Antibody Fv substitutions against a BON domain-containing protein

The surface that the Fv covered on this BON domain-containing protein, from an Armatimonadota bacterium, comprised a loop of aromatic and acidic residues, the charged helix after it, and a neighbouring histidine–proline patch. All structures and binding outcomes here were computed, not measured.

Target sequence: MSIVDASMTRDLRREIAKHPVDSSRLEVHVTHGVAYLRGRLDKLRGYHEDLDLGEELARIIKVLRNKPGIRDVVCEVELGGPTLRERLAAESGLRRRRQ

Starting Fv: VH: QVQLQQSDAELVKPGASVKISCKASGYILTSKLFHWAKQKPEQGLEWIGYINSENGDTKYNEKFKGKATLTADKSSSTAYMQLNSLTSEDSAVYFCKRPGSRHWGQGTTLTVSS VL: DIQMTQSPASLSVSVGETVTITCRASENIRNFLAWYQQKQGKSPQLLVYAASLLADGVPSRFSGSGSGTQYSLKINSLQSEDFGSYYCQHAYNYPFTFGGGTRLEIK

Computed backbone of the complex, before any changes:
Amino acid sequence: MSIVDASMTRDLRREIAKHPVDSSRLEVHVTHGVAYLRGRLDKLRGYHEDLDLGEELARIIKVLRNKPGIRDVVCEVELGGPTLRERLAAESGLRRRRQ
Amino acid sequence: QVQLQQSDAELVKPGASVKISCKASGYILTSKLFHWAKQKPEQGLEWIGYINSENGDTKYNEKFKGKATLTADKSSSTAYMQLNSLTSEDSAVYFCKRPGSRHWGQGTTLTVSS
Amino acid sequence: DIQMTQSPASLSVSVGETVTITCRASENIRNFLAWYQQKQGKSPQLLVYAASLLADGVPSRFSGSGSGTQYSLKINSLQSEDFGSYYCQHAYNYPFTFGGGTRLEIK
Repeated sequence: MSIVDASMTRDLRREIAKHPVDSSRLEVHVTHGVAYLRGRLDKLRGYHEDLDLGEELARIIKVLRNKPGIRDVVCEVELGGPTLRERLAAESGLRRRRQ
Repeated sequence: QVQLQQSDAELVKPGASVKISCKASGYILTSKLFHWAKQKPEQGLEWIGYINSENGDTKYNEKFKGKATLTADKSSSTAYMQLNSLTSEDSAVYFCKRPGSRHWGQGTTLTVSS
Repeated sequence: DIQMTQSPASLSVSVGETVTITCRASENIRNFLAWYQQKQGKSPQLLVYAASLLADGVPSRFSGSGSGTQYSLKINSLQSEDFGSYYCQHAYNYPFTFGGGTRLEIK
């Protein structure tokens, strides 16, 4: 990751932090002006306005696309639930209990 | 967007009870909370509480415990607020809203008069 | 309970002016603050959430700012449709109290 890409990544994380979402499991990086979002976005603990995560993610993407130096945003983020890995681990445990 | 339609205005006598409805319609009910607020002209807005329409969980402003009872019917996407032992202090416009929604319900005017 | 002190209570201004309305919380509400607009005889509408984020469809002449206990709503180049009442509300902890409101009138 270049110094410019690292700086842009920090700027994007700062912007995302303004939004009332839990981004602690969100992966963000910039490569050649393209922002890649992966991982998870969750509802913010303690924020009792139960916002729709899909609508808020869409607003985040719009803001990021307007940042200087950002050519595009590629989003592969899962919303409001466990990752595929976590779901598979939970399903394995549930199946064993049902035996 | 989700639209909220509230029941019609009510004129009732002191000591009666009333049940106000708030029906949600639209393509998605991704949040589960219906919030209620009271507005009197000179006292502004007061938050009454919410109900989670999926599981029935409620949270009340302590000021309204015993006055208001929140219920919901998930199958009809309708939230209800019952107000008991009505007095003139309960005369107000009552609103429902959902989190993040730009538009609230249209309001239900309650007039308590002898 | 968290008290929300809103000022001014009323304000007379002309179209084209810039208006600032303030809301002070009795404790840190961590930007969990919304601003609503209510026109005469209508229900409130969301303008700003999370202190600084505009709701969908809200004109960019509206902006929210602040942190901790001090928050502001600013309206640049006031338009005739902006007259009405404005309320803040926190969503930090129960109960979700409102500010006392600001009535914005034509001078």

H: and L: mark the binder's heavy and light chains, and unprefixed residues belong to the target. Numbering is sequential along each chain. Each mutant was made from the best design so far, called the parent.

Mutant 1. Applied to the parent, H:Gly100 to Leu with L:Tyr49 to Ile was predicted to disfavor binding. The framework tyrosine had rested against Pro20, Glu56 and Arg59 and hydrogen-bonded to Glu56, while the glycine grazed Glu49 and Leu51. The mutant could not be placed reliably, perhaps because isoleucine lacks the ring and hydroxyl behind those contacts.

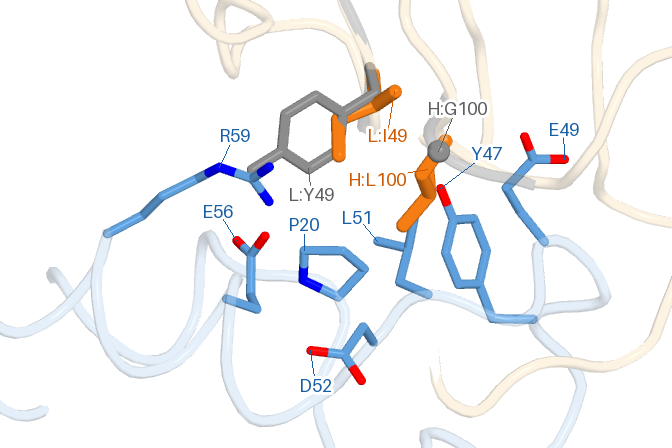
L:Tyr49 to Ile and H:Gly100 to Leu on the parent's pose near Pro20, Leu51 and Glu56, with old side chains gray, new ones orange and target residues blue. These views use one predicted model apiece and draw its polar contacts as dashes; the description keeps to bonds found in a majority of the models.

Mutant 2. Modelled binding strength for H:His35 to Phe with L:Asn93 to Gln seemed lower than for the parent. The histidine had made no consistent contact, and the asparagine only brushed His48. No dependable complex emerged, and these sparse contacts did not explain the loss.

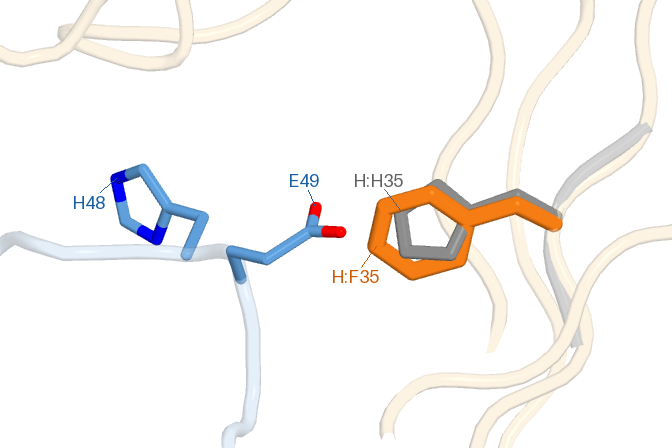
H:His35 to Phe on the parent's pose, beside His48 and Glu49.

Mutant 3. For H:Tyr27 to Asp with L:Tyr94 to Gln, predicted affinity fell relative to the parent. H:Tyr27 had skimmed Glu55, and L:Tyr94 had leaned on His48. The new geometry was uncertain, but repulsion from Glu55 or the missing ring beside His48 could have contributed.

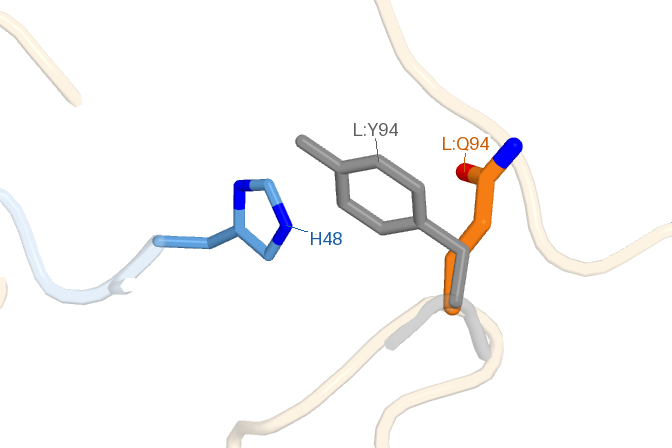
L:Tyr94 to Gln on the parent's pose, beside His48.

Mutant 4. Together, L:Ala91 to Gln and L:Tyr92 to Ser favored binding in the model. The alanine had only grazed Gly46, Tyr47 and His48, whereas glutamine reached Asp50 and hydrogen-bonded to it. Serine kept a faint contact with Gly46 but none with His48. The new bond may have helped, although neither substitution was tested alone. Both were carried forward.

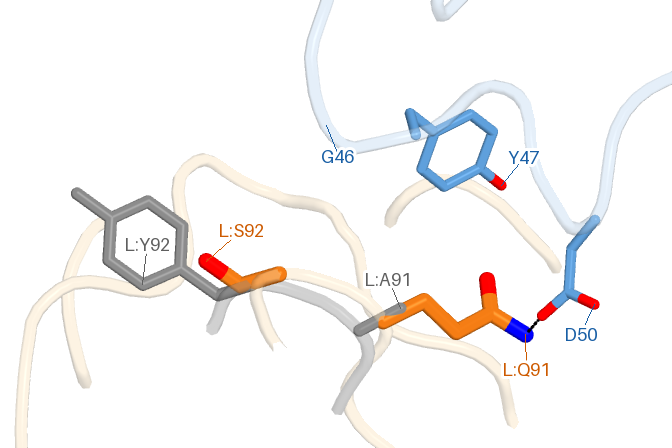
L:Ala91 to Gln and L:Tyr92 to Ser, with Gly46, Tyr47 and Asp50.

Mutant 5. With L:Phe32 to Trp and L:Gln91 to Lys, computed binding appeared weaker than the parent's. The phenylalanine had covered Leu44, Gly46 and Tyr47, and the glutamine had bonded to Asp50. Although lysine could in principle pair with that acid, no convincing arrangement was found, possibly because the larger side chains fitted poorly.

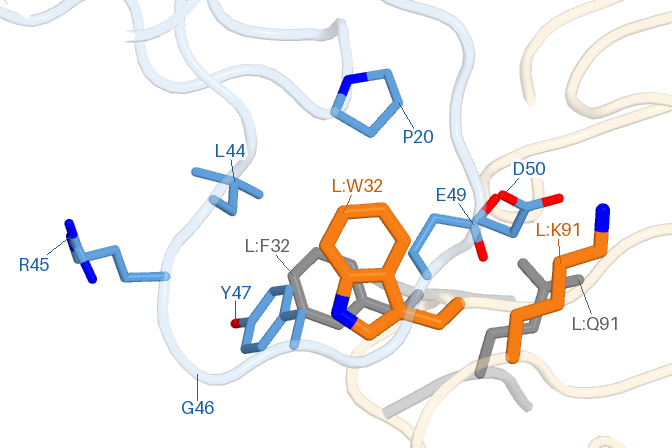
L:Phe32 to Trp and L:Gln91 to Lys, with Leu44, Tyr47 and Asp50.

Mutant 6. For H:Thr30 to Lys with L:Asp56 to Tyr, expected affinity fell sharply. The threonine had sat against Asp52, and the aspartate had lightly touched Lys62. The mutant's placement was unresolved, suggesting that simply adding a positive charge near an acid was not enough.

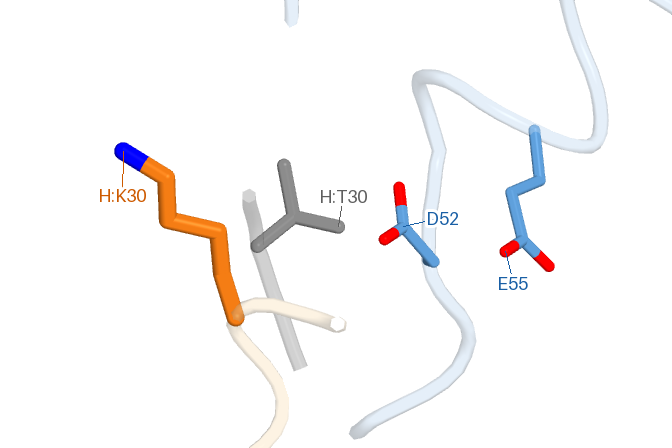
H:Thr30 to Lys, with Asp52 and Glu55.

Mutant 7. Applied to the parent, L:Tyr94 to Phe with L:Phe96 to Arg was predicted to favor binding strongly. L:Phe96 had merely lain against Glu49, whereas arginine formed salt bridges with Glu49 and Asp50. L:Phe94 settled against Glu49, which the tyrosine had only skimmed, and L:Phe32 lost Gly46. Charge pairing with the adjacent acids was a likely, though not isolated, cause. This mutant became the parent.

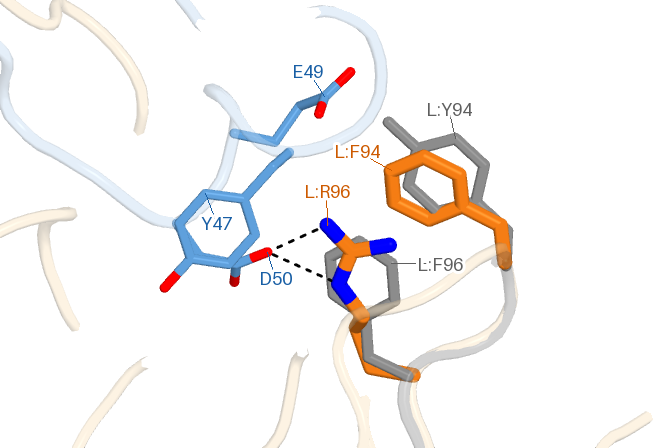
L:Phe96 to Arg and L:Tyr94 to Phe near Glu49 and Asp50, with the earlier binder overlaid on the mutant's pose.

Mutant 8. Predicted binding strength for H:Gly100 to Lys with L:Tyr49 to Thr seemed far lower than for the parent. The tyrosine had contacted Pro20 and Leu51 and hydrogen-bonded to Glu56 and Arg59, while the glycine brushed Asp50, Leu51 and Asp52. No trustworthy structure resulted. Threonine was probably too short to span the tyrosine's partners.

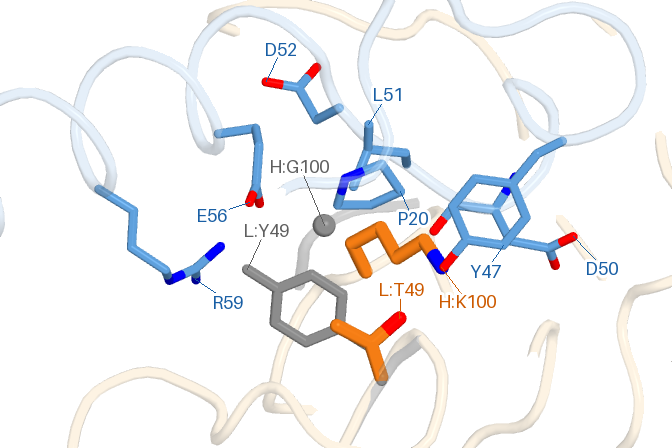
L:Tyr49 to Thr and H:Gly100 to Lys on the parent's pose, near Pro20, Leu51, Glu56 and Arg59.

Mutant 9. For H:Pro99 to Gly with L:Leu53 to Tyr, modelled affinity dropped steeply. The proline had fitted against Glu49, Asp50 and Leu51, and the leucine against His19 and Pro20. The mutant had no well-defined position. Glycine may have removed contact surface and loosened the heavy chain's third binding loop, or tyrosine may have been too bulky.

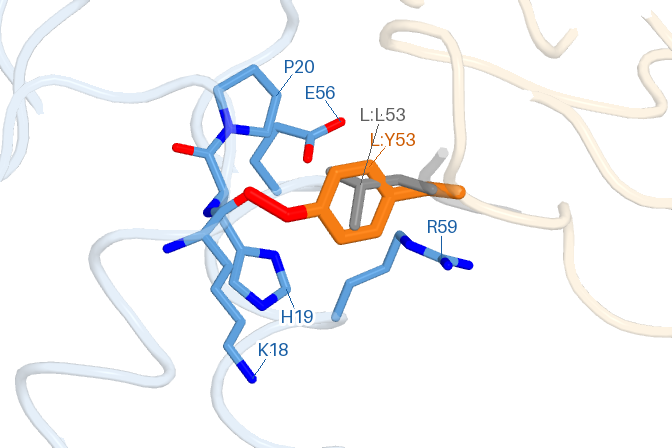
L:Leu53 to Tyr, with Lys18, His19 and Pro20.

Mutant 10. Combining L:Leu53 to Phe with L:Phe94 to Tyr strongly disfavored predicted binding. L:Phe53 kept His19 and Pro20 and added Lys18, while the ring at L:94 moved from Glu49 to His48. L:Phe32 gained Gly46 and L:Gln91 gained Glu49, but H:Leu33, H:His35 and H:Tyr50 all lost hold of Glu49. Those losses apparently outweighed the added contacts.

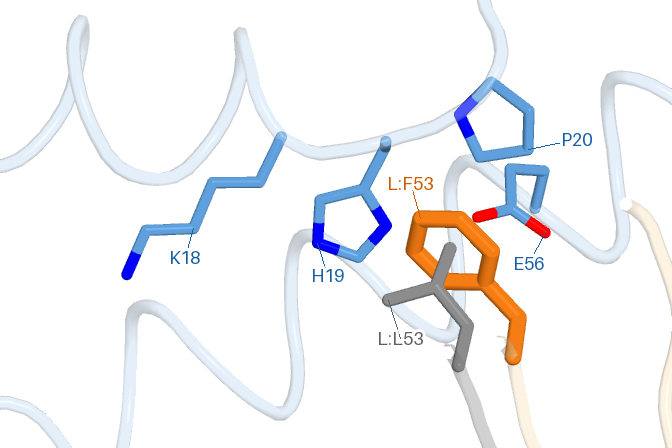
L:Leu53 to Phe, with Lys18, His19 and Pro20.

Mutant 11. With H:Leu29 to Ser and L:Gln91 to Ala, computed binding looked weaker than the parent's. Serine exchanged the leucine's packing against Asp52 and Glu55 for a hydrogen bond to Asp52, perhaps a poor trade because water competes for such bonds. Alanine retained the glutamine's contacts with Tyr47 and Asp50, while L:Leu53 lost Pro20.

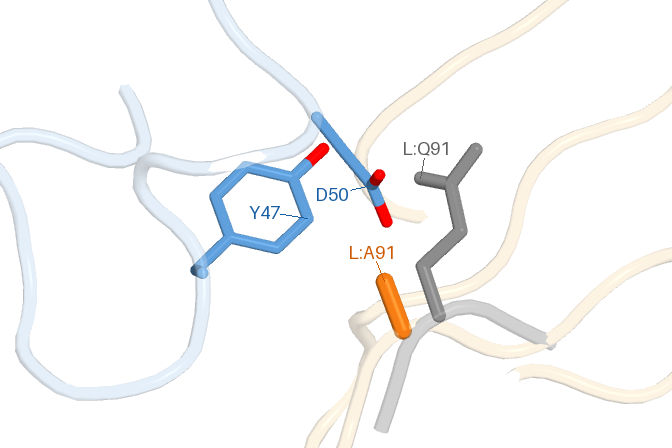
L:Gln91 to Ala, with Tyr47 and Asp50.

Mutant 12. For L:Tyr49 to Asn with L:Asp56 to Ser, predicted affinity fell far below the parent's. The tyrosine had hydrogen-bonded to Glu56 and Arg59, and the aspartate had formed a salt bridge with Arg59 despite the like charge of nearby Glu55. The complex could not be modelled with confidence, plausibly because both links to the helix were removed.

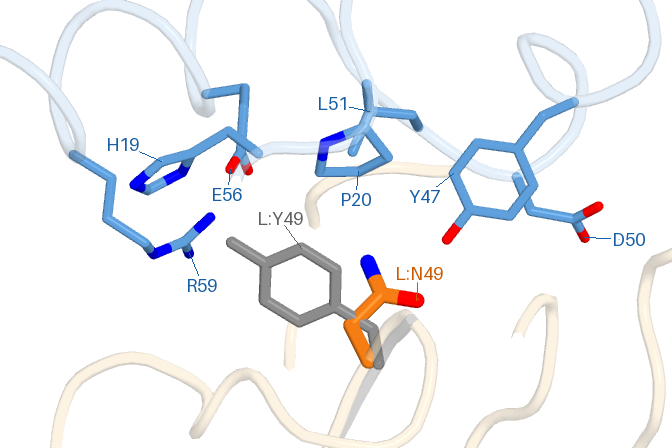
L:Tyr49 to Asn on the parent's pose, near Pro20, Glu56 and Arg59.

Mutant 13. Applied to the parent, H:Gly100 to Tyr with L:Phe32 to Arg was expected to disfavor binding. Where glycine had made only glancing contacts, tyrosine hydrogen-bonded to Glu49 and pressed on Leu51. Arginine kept Tyr47, lost Leu44 and formed a salt bridge with Glu49. The Fv shifted, bringing H:Leu33 to Asp50 and L:Phe94 to His48, but parting H:His35 and H:Tyr50 from Glu49 and H:Pro99 from Leu51. The new bonds seemed to come at the expense of the existing fit.

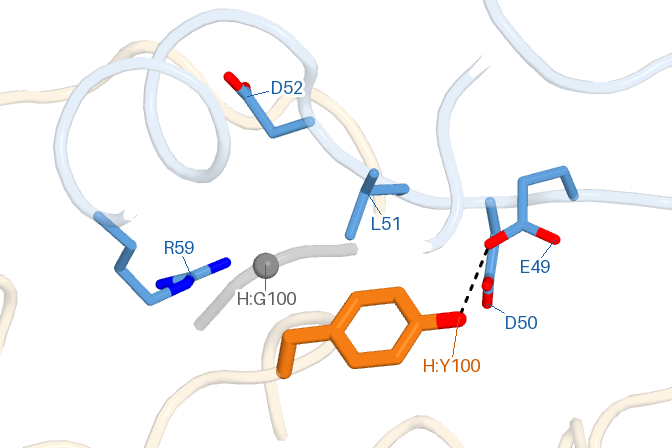
H:Gly100 to Tyr, with Glu49, Asp50 and Leu51.

Mutant 14. Modelled binding strength for H:Pro99 to Ile with L:Ala55 to Glu seemed much lower than for the parent. The proline had lain along Glu49, Asp50 and Leu51, whereas the alanine had no lasting contact. With no reliable structure, an altered loop shape and an extra acid near an acidic surface both remained possible causes.

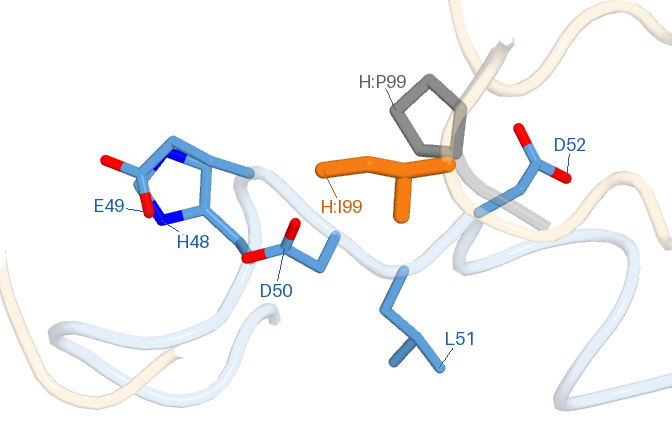
H:Pro99 to Ile on the parent's pose, near Glu49, Asp50 and Leu51.

Mutant 15. For H:Tyr27 to Asn with L:Leu53 to Asn, computed affinity fell sharply. The tyrosine had rested on Glu55, and the leucine on His19 and Pro20. The new contacts could not be assigned, but small polar amides were probably poor replacements for those packing surfaces.

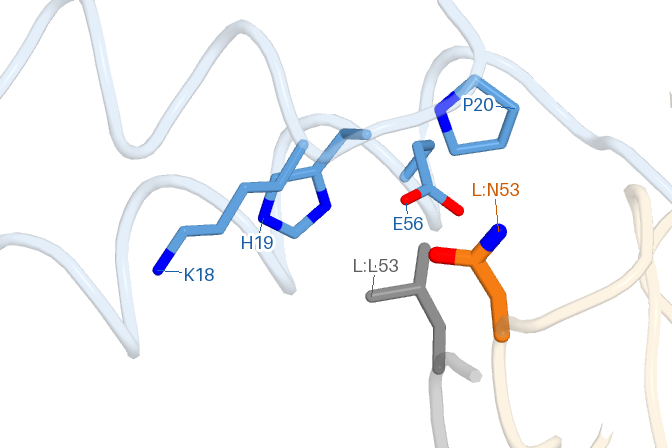
L:Leu53 to Asn, with Lys18, His19 and Pro20.

Mutant 16. Together, H:Leu33 to Tyr and L:Gln91 to Ala were predicted to favor binding. Tyrosine kept the leucine's contact with Glu49 and extended to His48, while alanine still met Tyr47 and Asp50. L:Asp56 gained a salt bridge with Lys62, and L:Leu53 lost Pro20. The same alanine had appeared in mutant 11, so the heavy-chain substitutions distinguished the two outcomes, although the tyrosine was never tested alone. Both substitutions were kept.

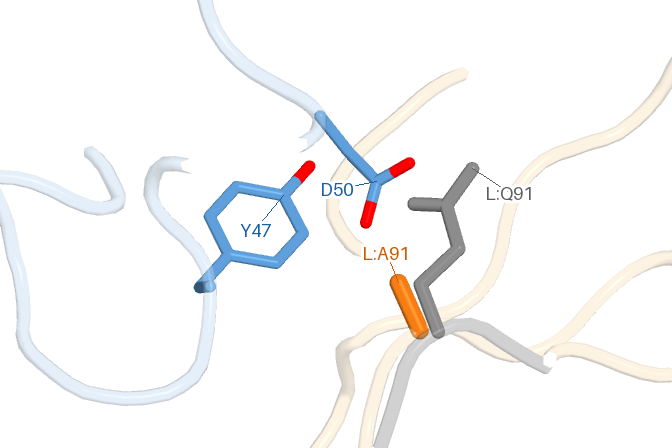
L:Gln91 to Ala, beside Tyr47 and Asp50.

Mutant 16 was the best design overall, with far better predicted binding than the start and a moderately confident interface. It carried H:Tyr33, L:Ser92, L:Phe94 and L:Arg96, with L:91 back at its original alanine.

Final Fv: VH: QVQLQQSDAELVKPGASVKISCKASGYILTSKYFHWAKQKPEQGLEWIGYINSENGDTKYNEKFKGKATLTADKSSSTAYMQLNSLTSEDSAVYFCKRPGSRHWGQGTTLTVSS VL: DIQMTQSPASLSVSVGETVTITCRASENIRNFLAWYQQKQGKSPQLLVYAASLLADGVPSRFSGSGSGTQYSLKINSLQSEDFGSYYCQHASNFPRTFGGGTRLEIK

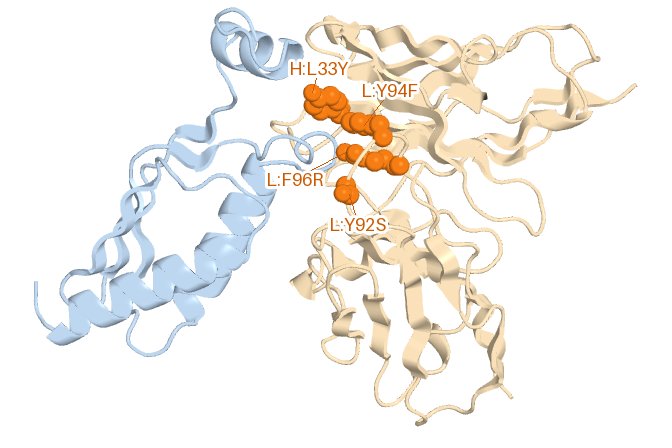
The whole final complex, with the target pale blue, the binder pale orange and side chains that differ from the start as orange spheres.

The predictions favored a binder built around Glu49 and Asp50. L:Arg96 supplied positive charge to both, H:Tyr33, H:Tyr50 and L:Phe94 set rings against Glu49, H:His35 hydrogen-bonded to its backbone, and rigid H:Pro99 lay along the loop. L:Phe32 covered Leu44 and Tyr47, and a small alanine sufficed at L:91.

Around that centre, the favored designs kept H:Leu29 and the polar H:Thr30 and H:Ser31 by Asp52, an aliphatic L:Leu53 by His19, the ring and hydroxyl of L:Tyr49 between Pro20 and Glu56, and an acidic L:Asp56 facing Arg59 and Lys62. Because substitutions came in pairs, these preferences remained inferences. The predictions argued against shortening L:Tyr49, replacing H:Pro99 or L:Leu53, enlarging H:Gly100, and gaining new contacts at the cost of the existing fit around Glu49.